The target is a PqqD family protein from Balneolaceae: MLTNIDKKMTPDTIIKRTEKVLASSIGDELVMFDAEAGKYYGLNPVASNIWSLLDEPKSINELCDHLMNKFEITRENCIKEVIEFIPRLESKGLLEVVKNQE

The starting antibody Fv, numbered sequentially along each chain: VH: QVQLVESGGGVVQPGRSLRLSCAASGFTFSTYLMHWVRQAPGKGLEWVAVMRSDGNLTDYVDSVKGRFTISRDNSKNTLYLQMNRLRAEDTAVYYCARTELDVDKYFWELDLSGPKVWGQGTTVTVSS VL: DIQMTQSPSSLSASVGDRVTITCRASQGYPNGRGWYQQKPGKAPKRLIYAASNLESGVPSRFSGSGSGTEFTLTISSVQPEDFVTYYCLQADIFSWTFGGGTKVEIK

Predicted starting complex, target first:
């Protein structure tokens, strides 16, 4: 049993977004308001697409399937970018990694 | 490390002009909204003006509209306040301050709680 | 335009007393609220951000709270260095509205 990899992400890792923010589009970017934290966030175009795709929980592979249809990027580089992005918003309480029971 | 230093204050007669400067260091000045805040002798703090990082949008407290102009030179990391038609009630210590904006590769984050970083202030005295 | 009322304008206290300062904002985001301390001749120092979060290096005797249009700064046991002036702030997106200030004086 591998209990020490809770923060490691693989392409099969499932990501879920919070419902605690209000989001609005300005062009190809999202602006989000977190009333509890008293903060605004502005997401760049790639981050905005990832956020929008997480209207339902998705794996990193599933995110990349959609992103590769929209952007010229290899699967390897897409996975690298998504894995870099997720912790940055997780630290703000805006995304979370969904863990499998057992 | 992060520092704001105001200059250009002095004693002037009513109706005259002054230009204040605020030199910024230790951060990426061009990405921050910048503000002027003033404090009259023995009085409280009053927000005066803001300038957005893009330089295109400004706002002012009503009492200075049409007389004061905020500007910036991102290549010199400097904020300015041009004060025209000065009045005795403009006598104050003038502080520059920045909005707490954090810019990441994927997003920016705006703290809605007011400034953490202030200059030490420059004194403007308007008297006959 | 945000109308801000800070009370009291001054108060007297002894070392060890509990001090409460209140602000009412006519509008604005509840978590766009800050509290500042200002010593004579110095720039203001932020104590509290996002309504209730203590700035790093600020003693735990300071706390912020509030609901609706009202928010408070509490000093649980006033120390000699706390006999200075305090300001509340309500932030909007592009502007700040400060309260009128509260001078805390030694009794």
């Amino acid at each position: 049993m591998l209990t020490n990899i809770d923060k490691k992400m693989t392409p099969d890792t499932i990501i879920k977004r919070t419902e605690k923010v209000l989001a609005s589009s300005i062009g190809d970017e999202l602006v989000m308001f977190d009333a509890e934290a008293g903060k605004y966030y502005g997401l760049n175009p790639v981050a905005s697409n990832i956020w929008s795709l997480l209207d339902e929980p998705k794996s990193i592979n599933e995110l990349c399937d959609h992103l590769m249809n929209k952007f010229e990027i290899t699967r390897e580089n897409c996975i690298k970018e998504v894995i870099e992005f997720i912790p940055r918003l997780e630290s703000k309480g805006l995304l979370e990694v969904v863990k499998n029971q057992e | 490390q992060v520092q704001l230093v105001e200059s250009g204050g002095g004693v002037v007669q009513p109706g005259r002009s002054l230009r204040l400067s605020c030199a910024a260091s230790g951060f990426t000045f061009s990405t921050y909204l910048m503000h002027w805040v003033r404090q009259a002798p023995g009085k409280g703090l009053e927000w005066v003006a803001v300038m957005r990082s893009d330089g295109n949008l400004t706002d002012y407290v009503d009492s200075v509209k049409g007389r004061f102009t905020i500007s910036r030179d991102n290549s010199k990391n400097t904020l300015y306040l041009q004060m025209n038609r000065l009045r005795a009630e403009d006598t104050a210590v003038y502080y520059c301050a920045r909005t707490e904006l954090d810019v990441d590769k994927y997003f920016w984050e705006l703290d809605l709680s007011g400034p953490k970083v202030w200059g030490q202030g420059t004194t403007v005295t308007v008297s006959s | 335009d945000i109308q801000m009322t800070q009370s009291p304008s001054s108060l007297s206290a002894s070392v060890g007393d509990r001090v409460t300062i209140t602000c009412r904002a006519s509008q604005g985001y509840p978590n766009g609220r800050g509290w500042y301390q200002q010593k004579p001749g110095k720039a203001p120092k932020r104590l509290i951000y996002a309504a209730s979060n203590l700035e790093s290096g600020v003693p735990s005797r300071f706390s912020g709270s509030g609901s609706g249009t009202e928010f408070t700064l509490t000093i649980s046991s006033v120390q000699p260095e706390d006999f200075v002036t305090y300001y509340c702030l309500q932030a909007d997106i592009f502007s700040w509205t400060f309260g009128g200030g509260t001078k805390v004086e030694i009794k």

All structures and binding outcomes here are computed, and none has been checked by experiment.

Heavy Tyr106 hydrogen-bonds to target Asn44, Glu81 and Glu84 and rests against Phe85 and Arg88, while heavy Leu112 touches target Phe33, Gly38 and Tyr40. What follows from changing Tyr106 to Leu and Leu112 to Ile?

Result: Predicted affinity falls sharply, and the mutant cannot be placed reliably. Losing the tyrosine's ring and hydroxyl may be responsible, but the substitutions are not separated here.

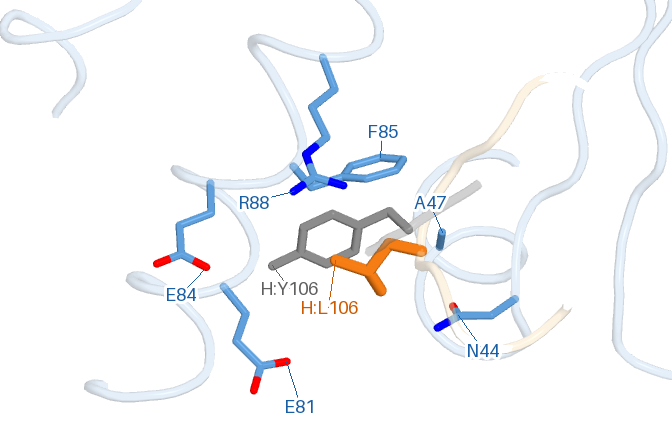
Heavy Tyr106 to Leu, with the old side chain gray, the new orange, and target residues including Glu81, Glu84 and Phe85 blue. Each close-up shows one of several predicted models, with close polar atoms joined by dashes; the text goes by what most predictions agree on, which may be fewer bonds.

Heavy Phe107 contacts target Tyr41, Leu43, Arg88, Leu89 and Lys92, and light Ile93 meets target Tyr40. How does Phe107 to Tyr with Ile93 to Leu fare?

Result: Predicted affinity rises, and both substitutions carry forward. Tyr107 keeps target Leu43, Leu89 and Lys92, while Leu93 has no lasting contact. These contacts do not explain the gain.

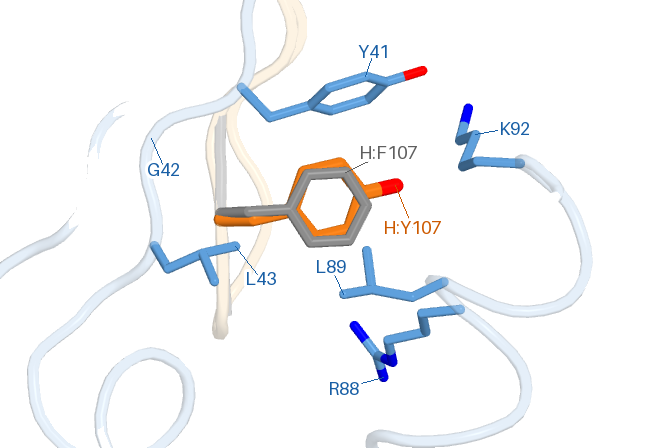
Heavy Phe107 to Tyr, near target Leu43, Leu89 and Lys92.

Light Tyr49 grazes target Ala37, and light Ala50 brushes target Glu36, Ala37 and Gly38. What about Tyr49 to Trp with Ala50 to Ser?

Result: Predicted affinity falls. Neither new residue holds a contact, so even these faint touches may matter.

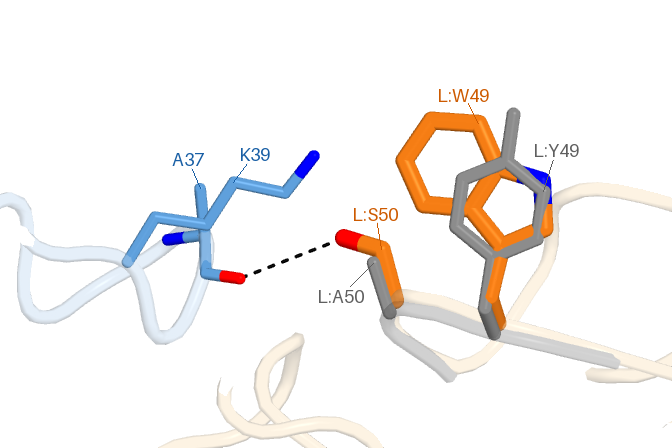
Light Tyr49 to Trp and Ala50 to Ser, overlaid near target Ala37 and Lys39.

Heavy Tyr106 hydrogen-bonds to target Glu81 and Glu84, and light Ala50 skims the target loop around Ala37. What do Tyr106 to Phe and Ala50 to Gln do?

Result: The mutant's predicted affinity falls. Phe106 retains the packing and backbone bond but loses the glutamate bonds, and Gln50 finds no stable partner. The missing hydroxyl is a plausible cause, though Gln50 may contribute.

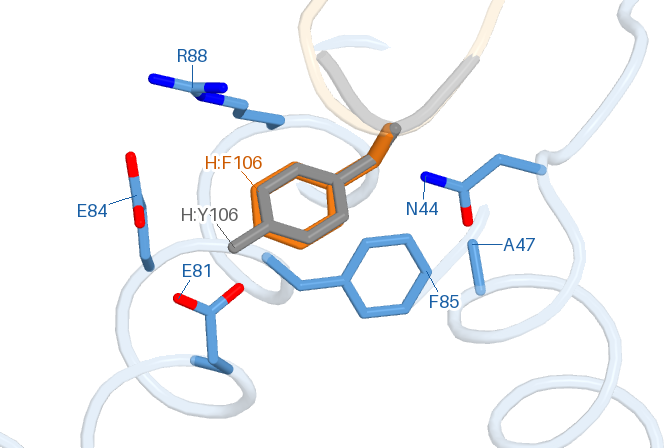
Heavy Tyr106 to Phe, beside target Glu81, Glu84 and Phe85.

Neither heavy Ser113 nor light Gly32 consistently touches the target. What comes of Ser113 to Asn with Gly32 to Tyr?

Result: This becomes the best design so far, as predicted affinity rises. Asn113 hydrogen-bonds to the backbone of target Ala37 and Gly38, Tyr32 lies against Gly38, and light Ala50 settles against Ala37. Either larger side chain, or both, probably helps secure this target loop.

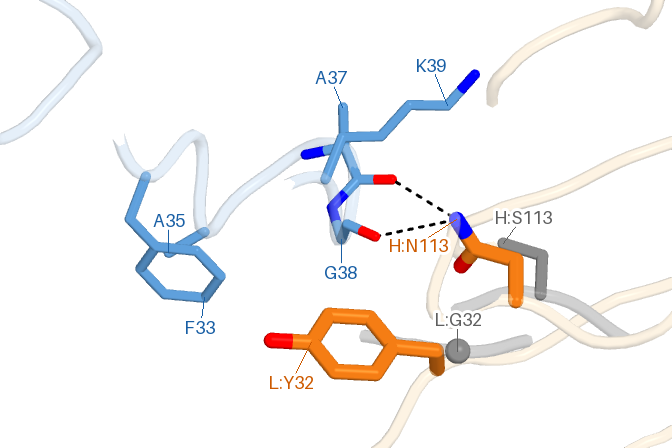
Heavy Ser113 to Asn and light Gly32 to Tyr, overlaid near target Phe33, Ala37 and Gly38.

Heavy Tyr106 lies against the target helix carrying Glu84 and Phe85, and heavy Leu110 shares a backbone hydrogen bond with target Tyr40. How does Tyr106 to Leu with Leu110 to Trp compare?

Result: Predicted affinity falls steeply, leaving no dependable model of the complex. Leucine may again be a poor replacement for the tyrosine, although the bulky tryptophan could also interfere.

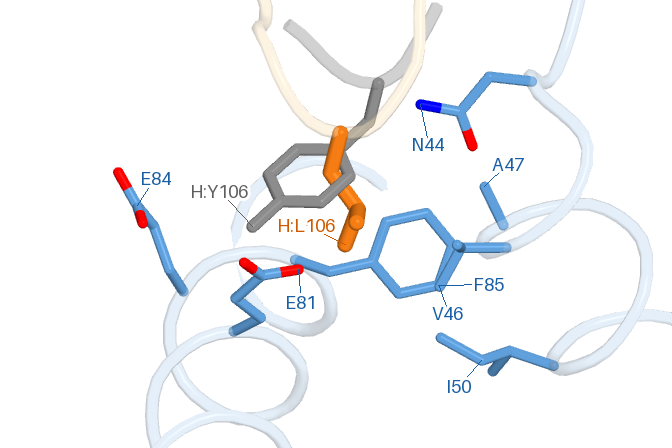
Heavy Tyr106 to Leu, near target Asn44, Glu81 and Phe85.

Heavy Asp111 forms a salt bridge with target Lys39. What does Asp111 to Asn do alone?

Result: Predicted affinity falls. Asn111 lets go of the target and the binder shifts, gaining contacts such as heavy Arg52 with target Tyr40 but losing heavy Leu112's backbone bond to target Gly38. Since asparagine is similar in size, the charge likely helps position the binding loop.

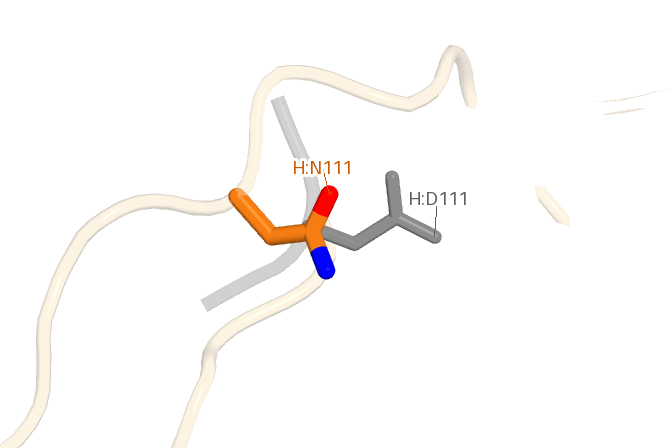
Heavy Asp111 to Asn, overlaid, with no target residue near enough to draw.

Heavy Glu109 makes salt bridges with target Lys39 and Lys92 and touches Tyr41. What is the effect of Glu109 to Pro?

Result: There is a large fall in predicted affinity, with no trustworthy binding arrangement. Proline removes the charge and restricts the backbone, and either could disrupt the loop.

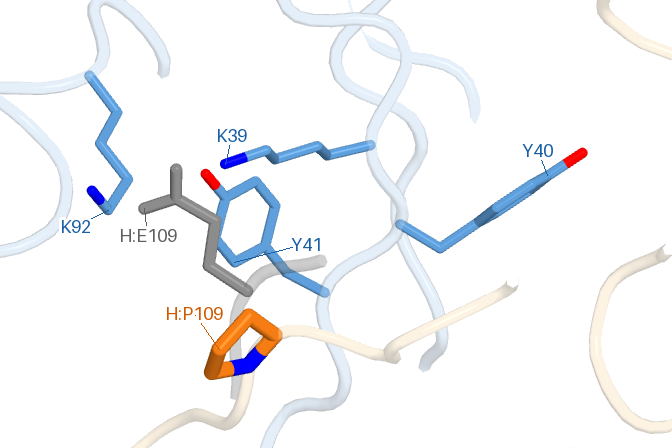
Heavy Glu109 to Pro, with target Lys39, Tyr41 and Lys92.

Heavy Asp104 pairs its charge with target Arg88, and light framework residue Tyr49 now leans on target Lys39. What happens with Asp104 to Leu and Tyr49 to Arg?

Result: Predicted affinity falls substantially. Leu104 only grazes Arg88, and Arg49 holds no contact. The lost salt bridge and a positive charge near Lys39 are both possible causes.

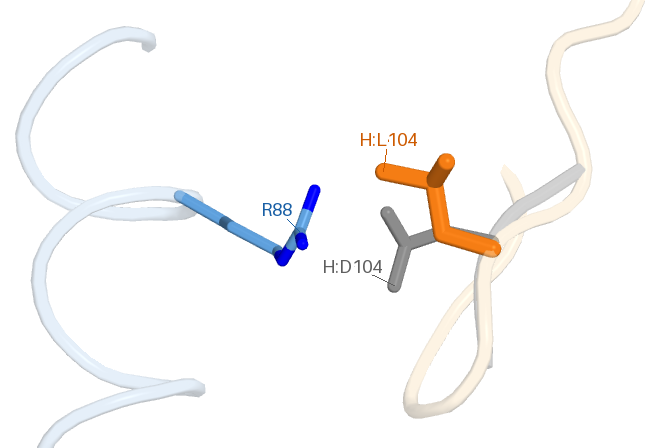
Heavy Asp104 to Leu, beside target Arg88.

Heavy Tyr106 contacts target Glu81, Glu84, Phe85 and Arg88, while heavy Tyr107 contacts target Leu43, Leu89 and Lys92. Where do Tyr106 to Gly and Tyr107 to Phe lead?

Result: Predicted affinity falls far below that of the best design so far. Gly106 keeps only the backbone bond to target Asn44, and heavy Lys105 loses its salt bridges to Glu81 and Glu84. Phe107 keeps its position's contacts and adds target Tyr41, making glycine the likelier cause.

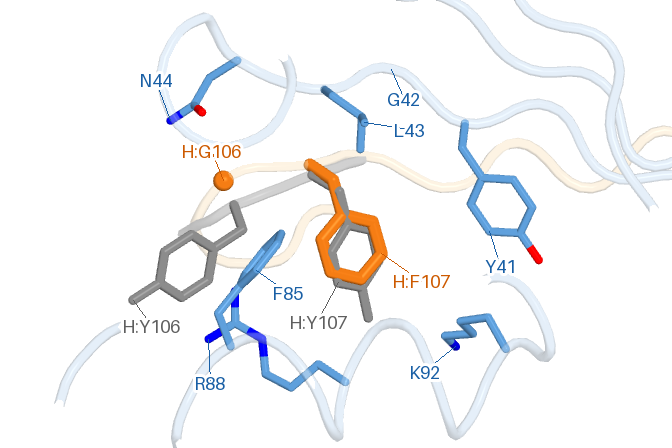
Heavy Tyr106 to Gly and Tyr107 to Phe, near target Tyr41, Asn44 and Phe85.

Heavy Leu110's only steady contact is its backbone bond to target Tyr40. What does Leu110 to Gln change?

Result: Predicted affinity falls sharply, although that bond survives. Heavy Asn113 and light Ala50 lose their hold on target Ala37, while other contacts appear. Leucine may help shape the loop, but the contacts give no clear explanation.

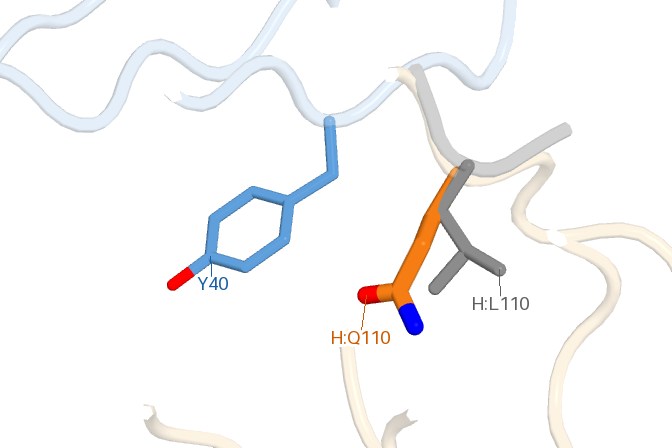
Heavy Leu110 to Gln, beside target Tyr40.

Besides its helix contacts, heavy Tyr106 bonds backbone to backbone with target Asn44. How does Tyr106 to Pro fare?

Result: Predicted affinity falls a long way, and the mutant's placement is uncertain. Proline lacks the aromatic ring, hydroxyl and backbone amide hydrogen, so it probably cannot reproduce tyrosine's interactions.

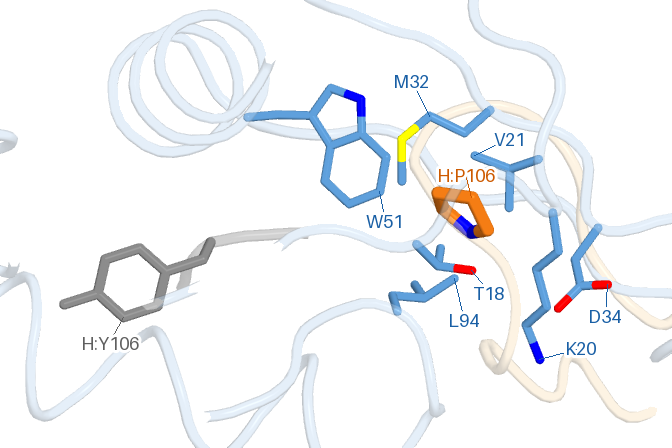
Heavy Tyr106 to Pro, superimposed on the earlier pose, with target Met32, Asp34 and Trp51 drawn.

Heavy Leu112 touches target Gly38 and Tyr40 and shares a backbone bond with Gly38. What about Leu112 to Ile alone?

Result: Predicted affinity rises, and the substitution is kept. Ile112 preserves those contacts and regains target Phe33, perhaps because its branching near the backbone suits an extended chain. This points to heavy Tyr106 to Leu as the first mutant's problem.

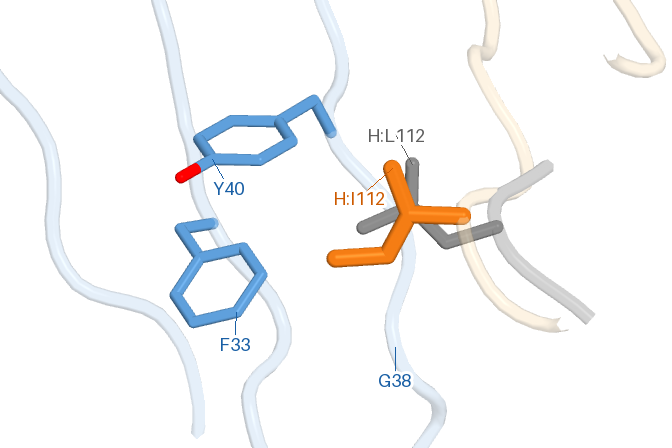
Heavy Leu112 to Ile, among target Phe33, Gly38 and Tyr40.

Heavy Thr58, in CDR-H2, has no regular contact with the target. What does Thr58 to Ile bring?

Result: Predicted affinity falls. Ile58 has no regular contact either, so the interface offers no explanation.

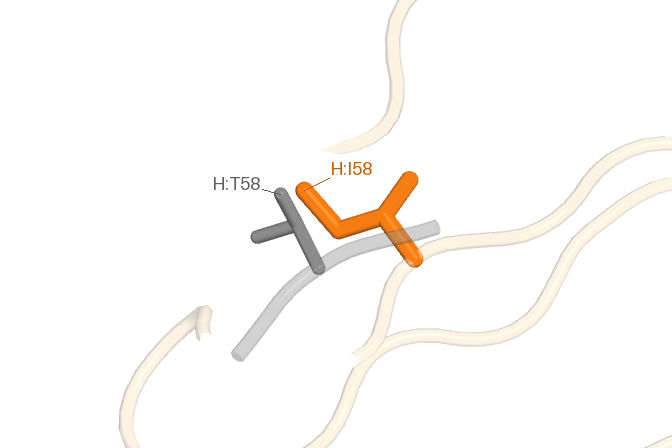
Heavy Thr58 to Ile, with no target residue within drawing range.

Heavy Ser53 has no steady target partner, whereas heavy Asp111 pairs with target Lys39. What follows from Ser53 to Asp with Asp111 to Asn?

Result: Predicted affinity falls steeply. Neither new residue engages the target, and heavy Ile112 loses target Phe33 and its backbone bond to Gly38. The missing salt bridge probably contributes, while Asp53's share is unknown.

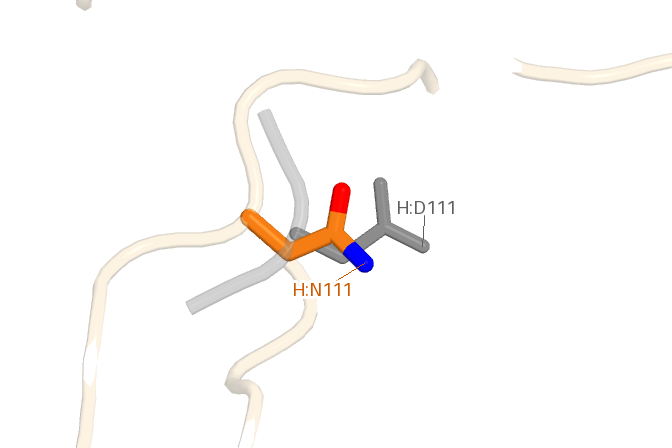
Heavy Asp111 to Asn, overlaid, with no target residue close enough to show.

Heavy Val103 makes no persistent target contact. How does Val103 to Ile combine with heavy Asp111 to Asn, which replaces the partner of target Lys39?

Result: A large fall in predicted affinity follows, and no reliable complex emerges. This fits a role for Asp111's charge, though Ile103 is never tested alone.

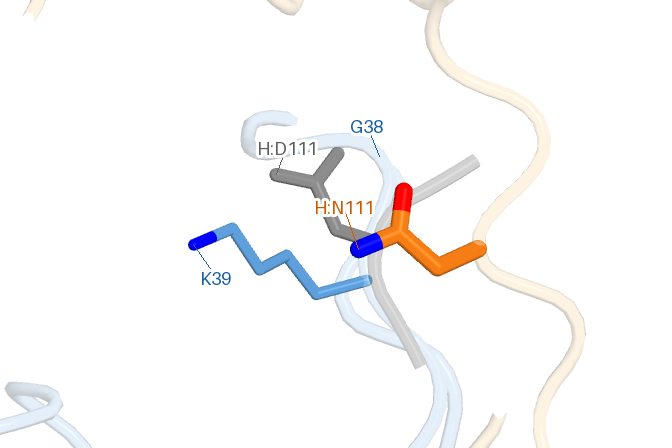
Heavy Asp111 to Asn, superimposed on the earlier pose near target Gly38 and Lys39.

The best design overall carries heavy Phe107 to Tyr, Leu112 to Ile and Ser113 to Asn, plus light Gly32 to Tyr and Ile93 to Leu. Its interface is modelled with confidence, and its predicted affinity is far above the starting design's.

Its sequence: VH: QVQLVESGGGVVQPGRSLRLSCAASGFTFSTYLMHWVRQAPGKGLEWVAVMRSDGNLTDYVDSVKGRFTISRDNSKNTLYLQMNRLRAEDTAVYYCARTELDVDKYYWELDINGPKVWGQGTTVTVSS VL: DIQMTQSPSSLSASVGDRVTITCRASQGYPNYRGWYQQKPGKAPKRLIYAASNLESGVPSRFSGSGSGTEFTLTISSVQPEDFVTYYCLQADLFSWTFGGGTKVEIK

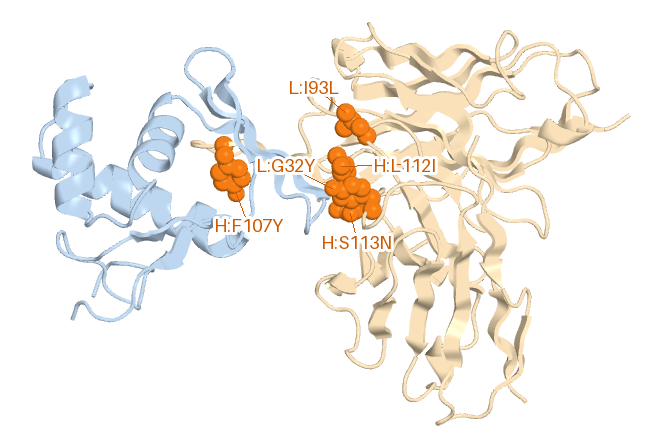
The final complex, with the target pale blue, the binder pale orange and the substituted side chains as orange spheres.

The predictions favor a heavy CDR-H3 running alongside a target strand, with positions 106, 108, 110 and 112 bonding backbone to backbone with target Asn44, Gly42, Tyr40 and Gly38. They favor tyrosine at heavy 106, its ring against target Phe85 and its hydroxyl toward the glutamates. Aromatic heavy Tyr107 and Trp108 cover target Leu43 and Leu89, and Val31, Tyr40 and Tyr41, respectively, while leucine suits heavy 110 and isoleucine heavy 112.

Around this core they favor complementary charges: heavy Asp102, Glu109 and Asp111 for target Lys92 and Lys39, heavy Asp104 for target Arg88, and heavy Lys105 for target Glu81 and Glu84. Heavy Asn113's amide and light Tyr32's ring together engage the target around Gly38. The predictions argue against replacing heavy Tyr106, neutralizing the loop's acids, placing proline in the paired stretch or putting glutamine at heavy 110, and against assuming that a residue with little target contact is free to change.